# Refining an antibody Fv against a winged helix-turn-helix regulator

The target is a winged helix-turn-helix transcriptional regulator from Phycisphaerae, possibly one domain of a larger protein. Its binding site is mostly helical, with an adjoining stretch of strands, and mixes hydrophobic side chains with basic and polar ones.

Target sequence: MAAKAIASAQALDSMCLIFKLLSDATRLEIVLRLTEKEHTVTALCKELKLPQPTVSHHLGLLRMNHLIVNKRAGKQVIYSLASHAKISKKGLRLSVPPFTIAIEQD

Starting Fv: VH: QVQLVQSGAEVKKPGASVKVSCKASGYTFTDLAIHWVRQAPGQRLEWMGWIIIEDDIIKYSQKFQGRVTITRDTSASTAYMELSSLRSEDTAVYYCAGQNVDSDSNTGLAYWGQGTLVTVSS VL: DIQMTQSPSTLSASVGDRVTITCRASQSIDSYLAWYQQKPGKAPKLLIYDATSLQSGVPSRFSGSGSGTEFTLTISSLQPDDFATYYCQQYDDLPLTFGQGTKVEIK

Co-folded model of the target and the binder:
Amino acid sequence: MAAKAIASAQALDSMCLIFKLLSDATRLEIVLRLTEKEHTVTALCKELKLPQPTVSHHLGLLRMNHLIVNKRAGKQVIYSLASHAKISKKGLRLSVPPFTIAIEQD
Amino acid sequence: QVQLVQSGAEVKKPGASVKVSCKASGYTFTDLAIHWVRQAPGQRLEWMGWIIIEDDIIKYSQKFQGRVTITRDTSASTAYMELSSLRSEDTAVYYCAGQNVDSDSNTGLAYWGQGTLVTVSS
Amino acid sequence: DIQMTQSPSTLSASVGDRVTITCRASQSIDSYLAWYQQKPGKAPKLLIYDATSLQSGVPSRFSGSGSGTEFTLTISSLQPDDFATYYCQQYDDLPLTFGQGTKVEIK
Repeated sequence: MAAKAIASAQALDSMCLIFKLLSDATRLEIVLRLTEKEHTVTALCKELKLPQPTVSHHLGLLRMNHLIVNKRAGKQVIYSLASHAKISKKGLRLSVPPFTIAIEQD
Repeated sequence: QVQLVQSGAEVKKPGASVKVSCKASGYTFTDLAIHWVRQAPGQRLEWMGWIIIEDDIIKYSQKFQGRVTITRDTSASTAYMELSSLRSEDTAVYYCAGQNVDSDSNTGLAYWGQGTLVTVSS
Repeated sequence: DIQMTQSPSTLSASVGDRVTITCRASQSIDSYLAWYQQKPGKAPKLLIYDATSLQSGVPSRFSGSGSGTEFTLTISSLQPDDFATYYCQQYDDLPLTFGQGTKVEIK
């Protein structure tokens, strides 16, 4: 199992990218809040107590790498988890075949 | 006001490598993702890959995986694309293009370098 | 890969004409579509992003419409500066892909 997963360079690159994206505390907190509900940029700035340029960069990074999606609702842009990110009762599961990354609360 | 200035045209033989530079000015380089896009004569534009500058996050088109290397030097506000094992079909104009990394990341490629002609001939 | 198909490939028009170019995606790309103008020997110039949003500095005679799989670029009254090749480009999924182009010519 481990040898076969390592033989797929593309799968390893995808795993490394996800870990790099989630290694930042702010990005991790954004993703975890999005497991609870969708958010606007303004709402995230208030909850995180961070300036909008900082939050906006993290959102751009997460969206460009397909961890989150946006949709337009009038003048607002609303962010939510991408469809391949599954919410469980314990937290978040990301499918990166043949791997799954899970972030779960006890 | 944002400018991307690329290195000059190159003539290469099959099997060689080429490294194209893309220097940004009039903008905060670390706020960008730099894309590399090529255009063979009379053909459509073809995406090769990107680098998100601040985070050093790189993606390659599967077509070029193994032959392309994208890097950056933040102190010089410069991104680089190196294409190895050149073939005659790699003759094209190579562009760097910039995109803001922010909550409006759906804005497309707003900033373009002038292009670098790479000619591969025996 | 998401294939982008433009029509027509070449279009002849006169100054003042209303010009319409269509772009179809092989699967839904929601509104993640951009339009570019390219003149010979020059880099592409972004005109429209998010299918309908006009890039800063682009004349208001340019407009975009559509969502899902079918998109349209419209030039309401063609000007001499508008004779160029136009490309659509999707950015919903990697690799980013472009249409084959539509050349707008004088006549």

All structures and binding outcomes here come from computation, not measurement. Each step changes the template, the best design so far. Binder residues carry VH or VL and are numbered sequentially along each chain; unprefixed residues belong to the target.

## Step 1: VH Q99I

VH Q99, in CDR-H3, packs against M64. With isoleucine here, predicted affinity decreases sharply. The pose shifts, and the new residue only grazes H57. Hydrogen bonds form elsewhere, but VH D55 and VH I57 both leave L61. The branched side chain may fit poorly where glutamine lies against the methionine.

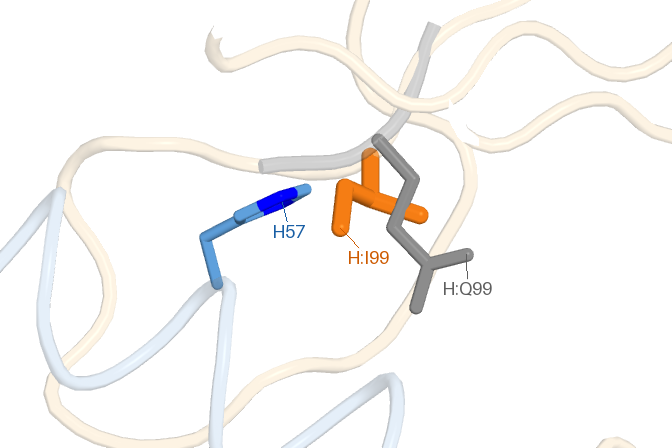
VH Q99I near H57, with the old binder laid onto the new pose; the old side chain is gray, the new one orange and target residues blue. In every panel, a dashed line is a polar contact in that particular model; the text goes by what most predictions agree on, which may be fewer bonds.

## Step 2: VH V101T

VH V101 packs against H57, G60 and M64, and its backbone hydrogen-bonds to H57. The predicted effect of threonine is strongly negative, and no reliable pose emerges. Threonine has nearly the shape of valine, so the likely cost is burying a hydroxyl against a largely nonpolar patch.

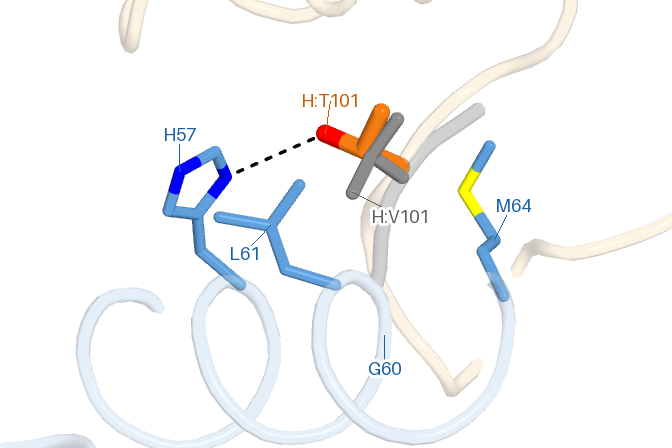
VH V101T with H57, G60, L61 and M64.

## Step 3: VH D55L + VH D102L

VH D55, in CDR-H2, forms a salt bridge with R27, hydrogen-bonds to H57, packs against L61 and bonds to K20 through its backbone. VH D102 only brushes the target. The pair scores about level with the template in silico and is not kept. VH L55 retains the K20 and L61 contacts, while VH L102 stays peripheral. VH E54 takes over bonding to H57, which may offset some of the lost polar contacts.

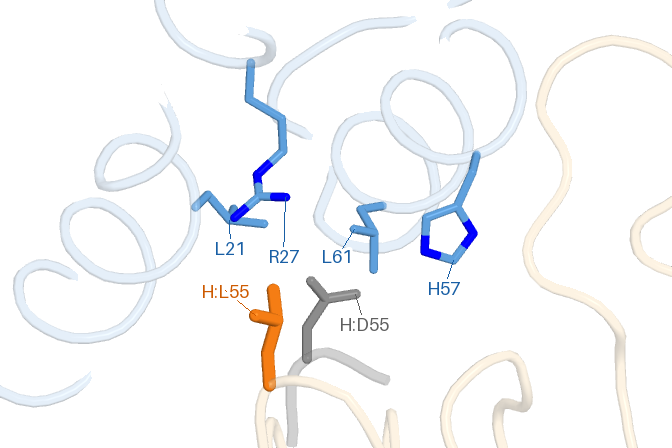
VH D55L with L21, R27, H57 and L61.

## Step 4: VH S103R + VL Y32A

VH S103 hydrogen-bonds to S56 and Y79 and packs against both and L59. VL Y32 lies against R63 and bonds to N70. The variant underperforms badly in silico. Neither new residue holds a steady contact. Added bulk at one position or the missing ring at the other could be responsible.

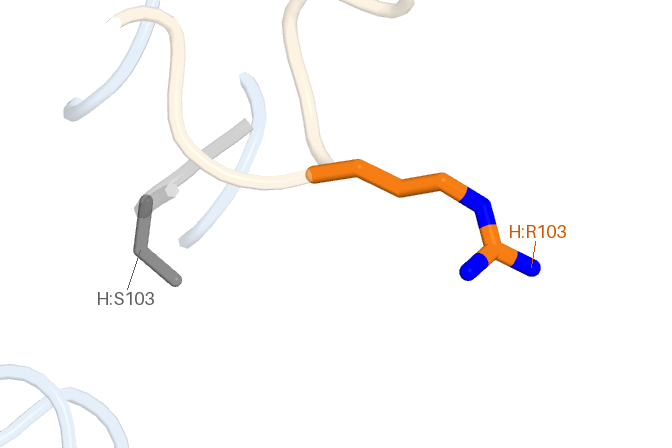
VH S103R, with the old binder laid onto the new pose and no target residue near enough to draw.

## Step 5: VH S103N + VL Y91F

The same serine, nestled against S56, L59 and Y79, is replaced along with VL Y91, which skims R63. This combination is expected to hurt considerably. VL F91 packs against M64, but VH N103 merely grazes S56. Losing the serine's hydrogen bonds is a plausible cause, though neither replacement is tested alone.

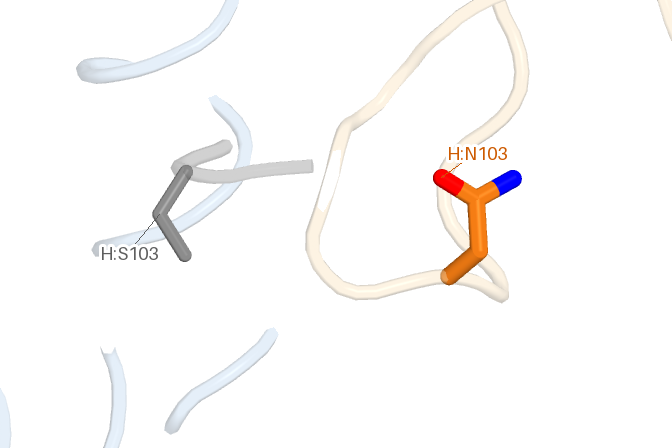
VH S103N, with the old binder laid onto the new pose and no target residue within drawing range.

## Step 6: VH Q99R

Arginine replaces the glutamine that rests on M64. The variant scores far below the template in silico, and its placement is uncertain. Since isoleucine also fares poorly, this position seems to need glutamine's particular size and neutral polarity.

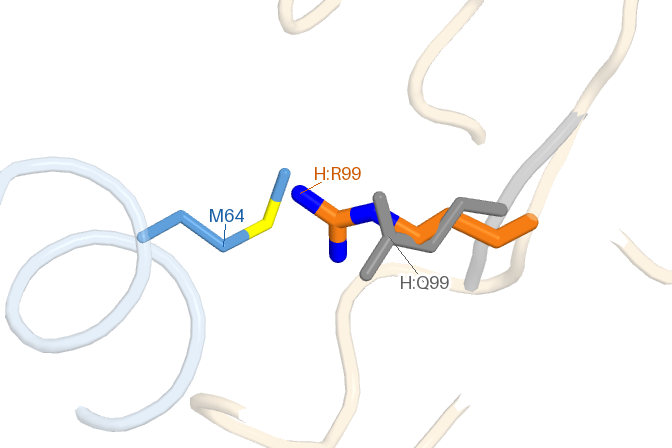
VH Q99R near M64, with the variant laid onto the template's pose.

## Step 7: VH I57V

VH I57 packs against L17, K20 and L61. Shortening it by one carbon decreases predicted affinity steeply and leaves no dependable pose. Valine may be too short to fill this hydrophobic patch, although no contacts are available to confirm that.

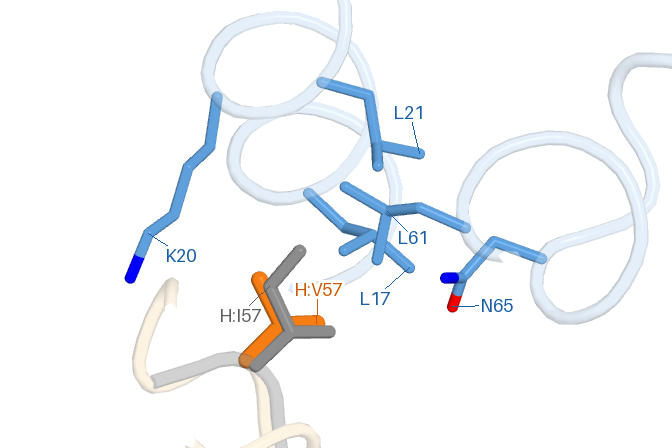
VH I57V with L17, K20, L21, L61 and N65, the variant laid onto the template's pose.

## Step 8: VH I57T + VL D92E

The isoleucine on L17, K20 and L61 now becomes threonine, while VL D92, at the fringe of R63 and H66, is lengthened. The predicted effect is heavily negative, again without a trustworthy pose. Threonine is as short as valine and more polar, so it could account for the loss, but the VL replacement may contribute.

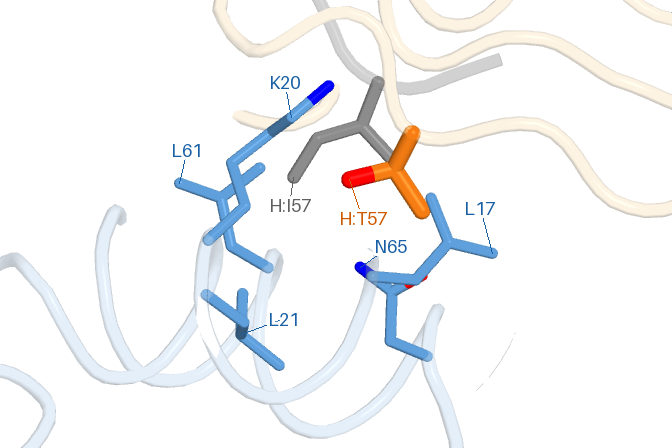
VH I57T with L17, K20, L21, L61 and N65.

## Step 9: VH S103R

Arginine alone replaces the serine that contacts S56, L59 and Y79. It underperforms by a wide margin in silico and yields no settled pose. This replacement is therefore damaging even with VL Y32 intact, probably because a long side chain cannot fit where the loop approaches the target so closely.

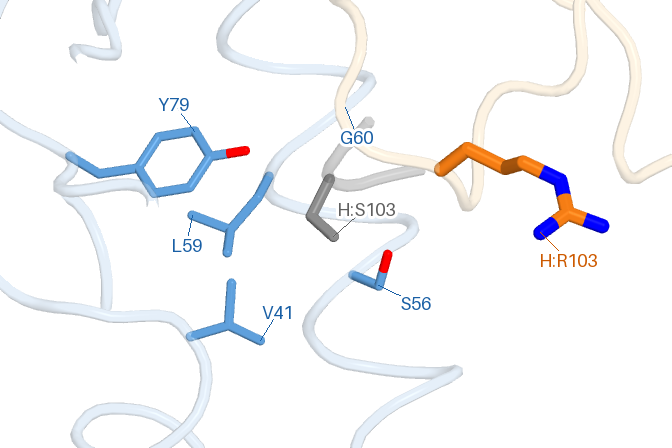
VH S103R with V41, S56, L59, G60 and Y79, the variant laid onto the template's pose.

## Step 10: VH D55E + VL D92H

VH D55 contacts K20, R27, H57 and L61, whereas VL D92 hardly reaches R63 and H66. Predicted affinity increases, and the pair enters the template. VH E55 keeps the K20, H57 and L61 contacts but lacks the R27 salt bridge, and VH I57 leaves L61. The backbone of VL H92 now hydrogen-bonds to H66. That bond may help, but the credit cannot be divided between the replacements.

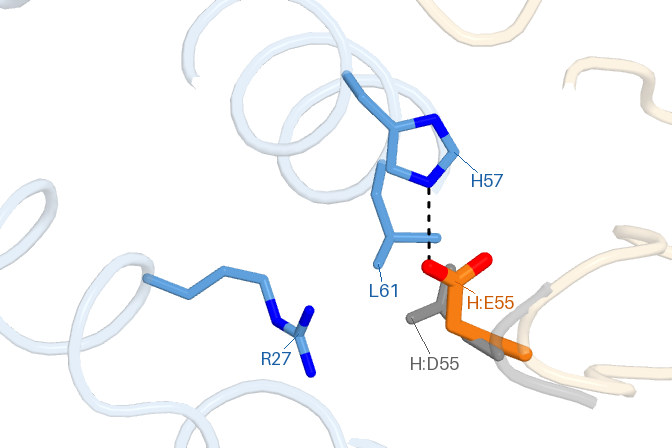
VH D55E with R27, H57 and L61.

## Step 11: VH S103T

Threonine adds a methyl group to the serine bonded to S56 and Y79. The predicted effect is neutral, so serine stays. VH T103 preserves the backbone-to-backbone bond with S56, packs against S56, L59 and Y79, and bonds to Y79. Unlike the arginine and asparagine variants, it keeps a small hydroxyl-bearing side chain, apparently what this niche accommodates.

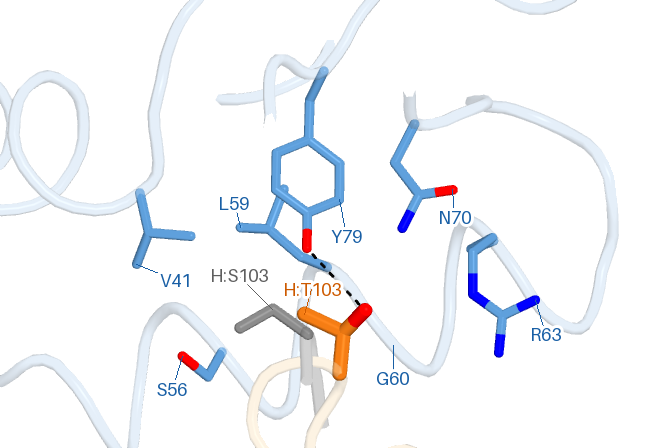
VH S103T with V41, S56, L59, G60, R63, N70 and Y79.

## Step 12: VH D56N + VH D102R

In the current template, VH D56 skims K20 and VH D102 packs against S56. The variant scores well below the template in silico. VH N56 gains a backbone bond to K20 and VH R102 packs against H57, but VH V101 loses its packing on H57 and L61, and VH S103 its backbone-to-backbone bond with S56. The arginine may displace its loop neighbors, and removing acidic groups may weaken attraction to this basic surface.

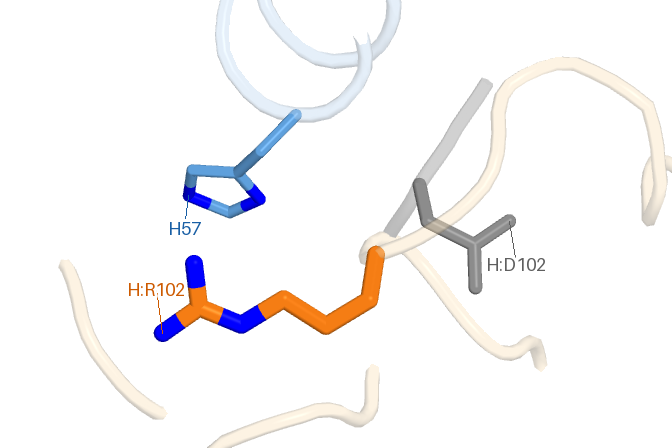
VH D102R near H57, with the old binder laid onto the new pose.

## Step 13: VH D56A

Alanine replaces the aspartate at the edge of K20. Predicted affinity is essentially unchanged, and the template stands. The new residue is equally peripheral. This carboxylate thus seems dispensable, which points toward VH D102R as the likelier problem in step 12.

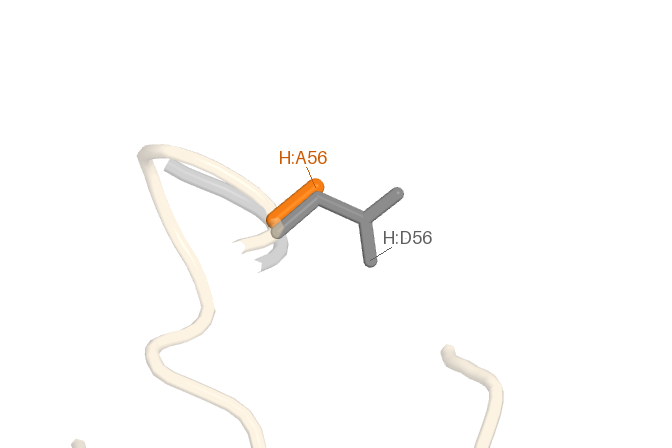
VH D56A, with no target residue close enough to draw.

## Step 14: VH E55Y

VH E55 bonds to H57, packs against L61 and reaches K20 through its backbone. Tyrosine is expected to hurt substantially. It keeps the K20 and L61 contacts, and packs against and bonds to R27, while VH E54 bonds to H57 in its place. These contacts do not explain the loss. Charge alone seems insufficient, since the leucine variant of step 3 is tolerated, so the ring's bulk may matter.

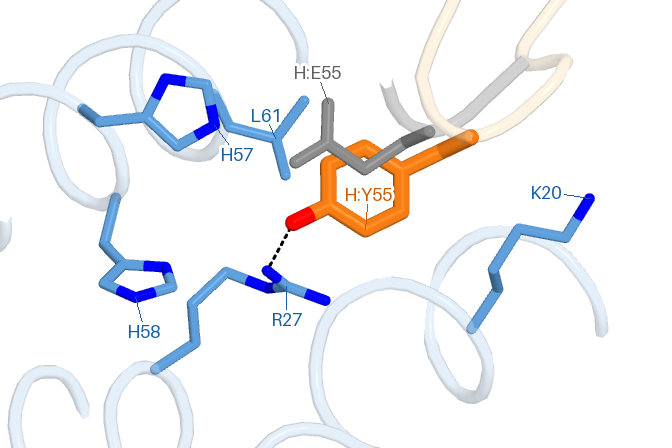
VH E55Y with K20, R27, H57, H58 and L61.

## Step 15: VL L94D

VL L94, in CDR-L3, makes only glancing contact with H66. The aspartate variant outperforms the template in silico and replaces it. VL D94 packs against and hydrogen-bonds to H66, suggesting that this histidine prefers a polar partner. Elsewhere, VH E55 gains a salt bridge with R27 while losing its K20 bond, and VH A33 meets M64, so some benefit may come from the interface resettling.

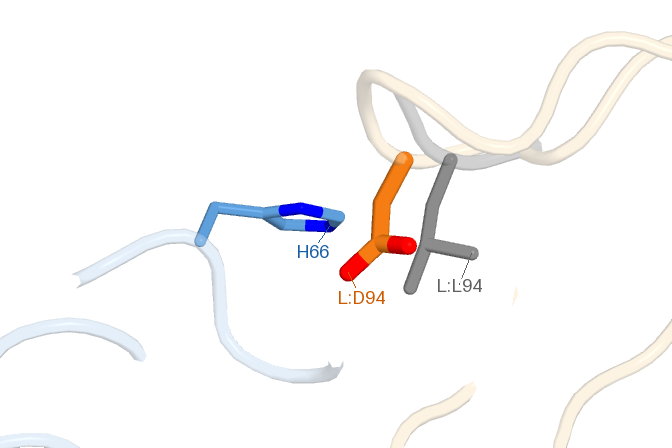
VL L94D with H66.

## Step 16: VH W50Q

VH W50, which starts out on M64, packs against N65 in the current template. The predicted effect of glutamine is positive, and it is carried forward. VH Q50 hydrogen-bonds to N65, an amide meeting an amide. VH K59 now bonds to the M64 backbone, and VH I57 trades K20 for L21. Removing the bulky ring plausibly lets CDR-H2 settle more closely.

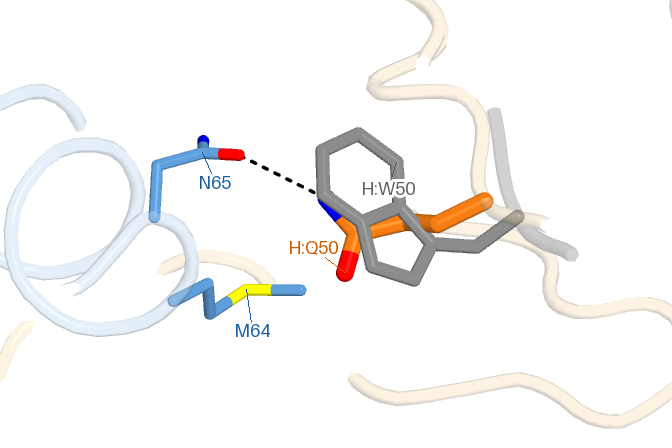
VH W50Q with M64 and N65.

## The resulting design

The best design carries VH W50Q + VH D55E + VL D92H + VL L94D. It scores far above the starting Fv in silico, and its interface is modelled with confidence.

Final Fv: VH: QVQLVQSGAEVKKPGASVKVSCKASGYTFTDLAIHWVRQAPGQRLEWMGQIIIEEDIIKYSQKFQGRVTITRDTSASTAYMELSSLRSEDTAVYYCAGQNVDSDSNTGLAYWGQGTLVTVSS VL: DIQMTQSPSTLSASVGDRVTITCRASQSIDSYLAWYQQKPGKAPKLLIYDATSLQSGVPSRFSGSGSGTEFTLTISSLQPDDFATYYCQQYHDDPLTFGQGTKVEIK

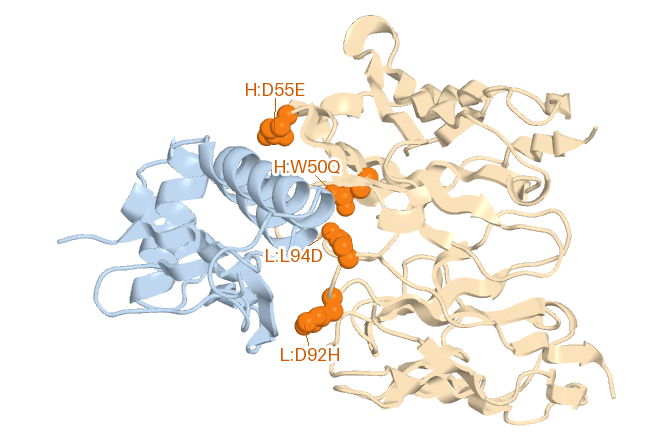
The whole final complex, with the target pale blue, the binder pale orange and side chains that differ from the start as orange spheres.

## What this target wants

The predictions favor a closely fitted hydrophobic center. VH V101 covers H57, G60, L61 and M64, while VH I52 and VH I57 cover the patch formed by L21, L61 and M64. VH Q99 also rests on M64, and VH 103 needs a small hydroxyl side chain, serine or threonine, against S56, L59 and Y79.

Around this center, they favor polar partners: an acid at VH 55 for R27 and H57, glutamine at VH 50 for N65, and aspartate at VL 94 for H66, which the backbone of VL H92 also engages. VL Y32 spans R63, V69 and N70, while VH 56 tolerates alanine.

They disfavor shortening VH I57, making VH V101 polar, placing isoleucine or arginine at VH 99, and putting tyrosine at VH 55. Arginine fares poorly wherever it is tried in CDR-H3, although at VH 102 it is tested only in combination.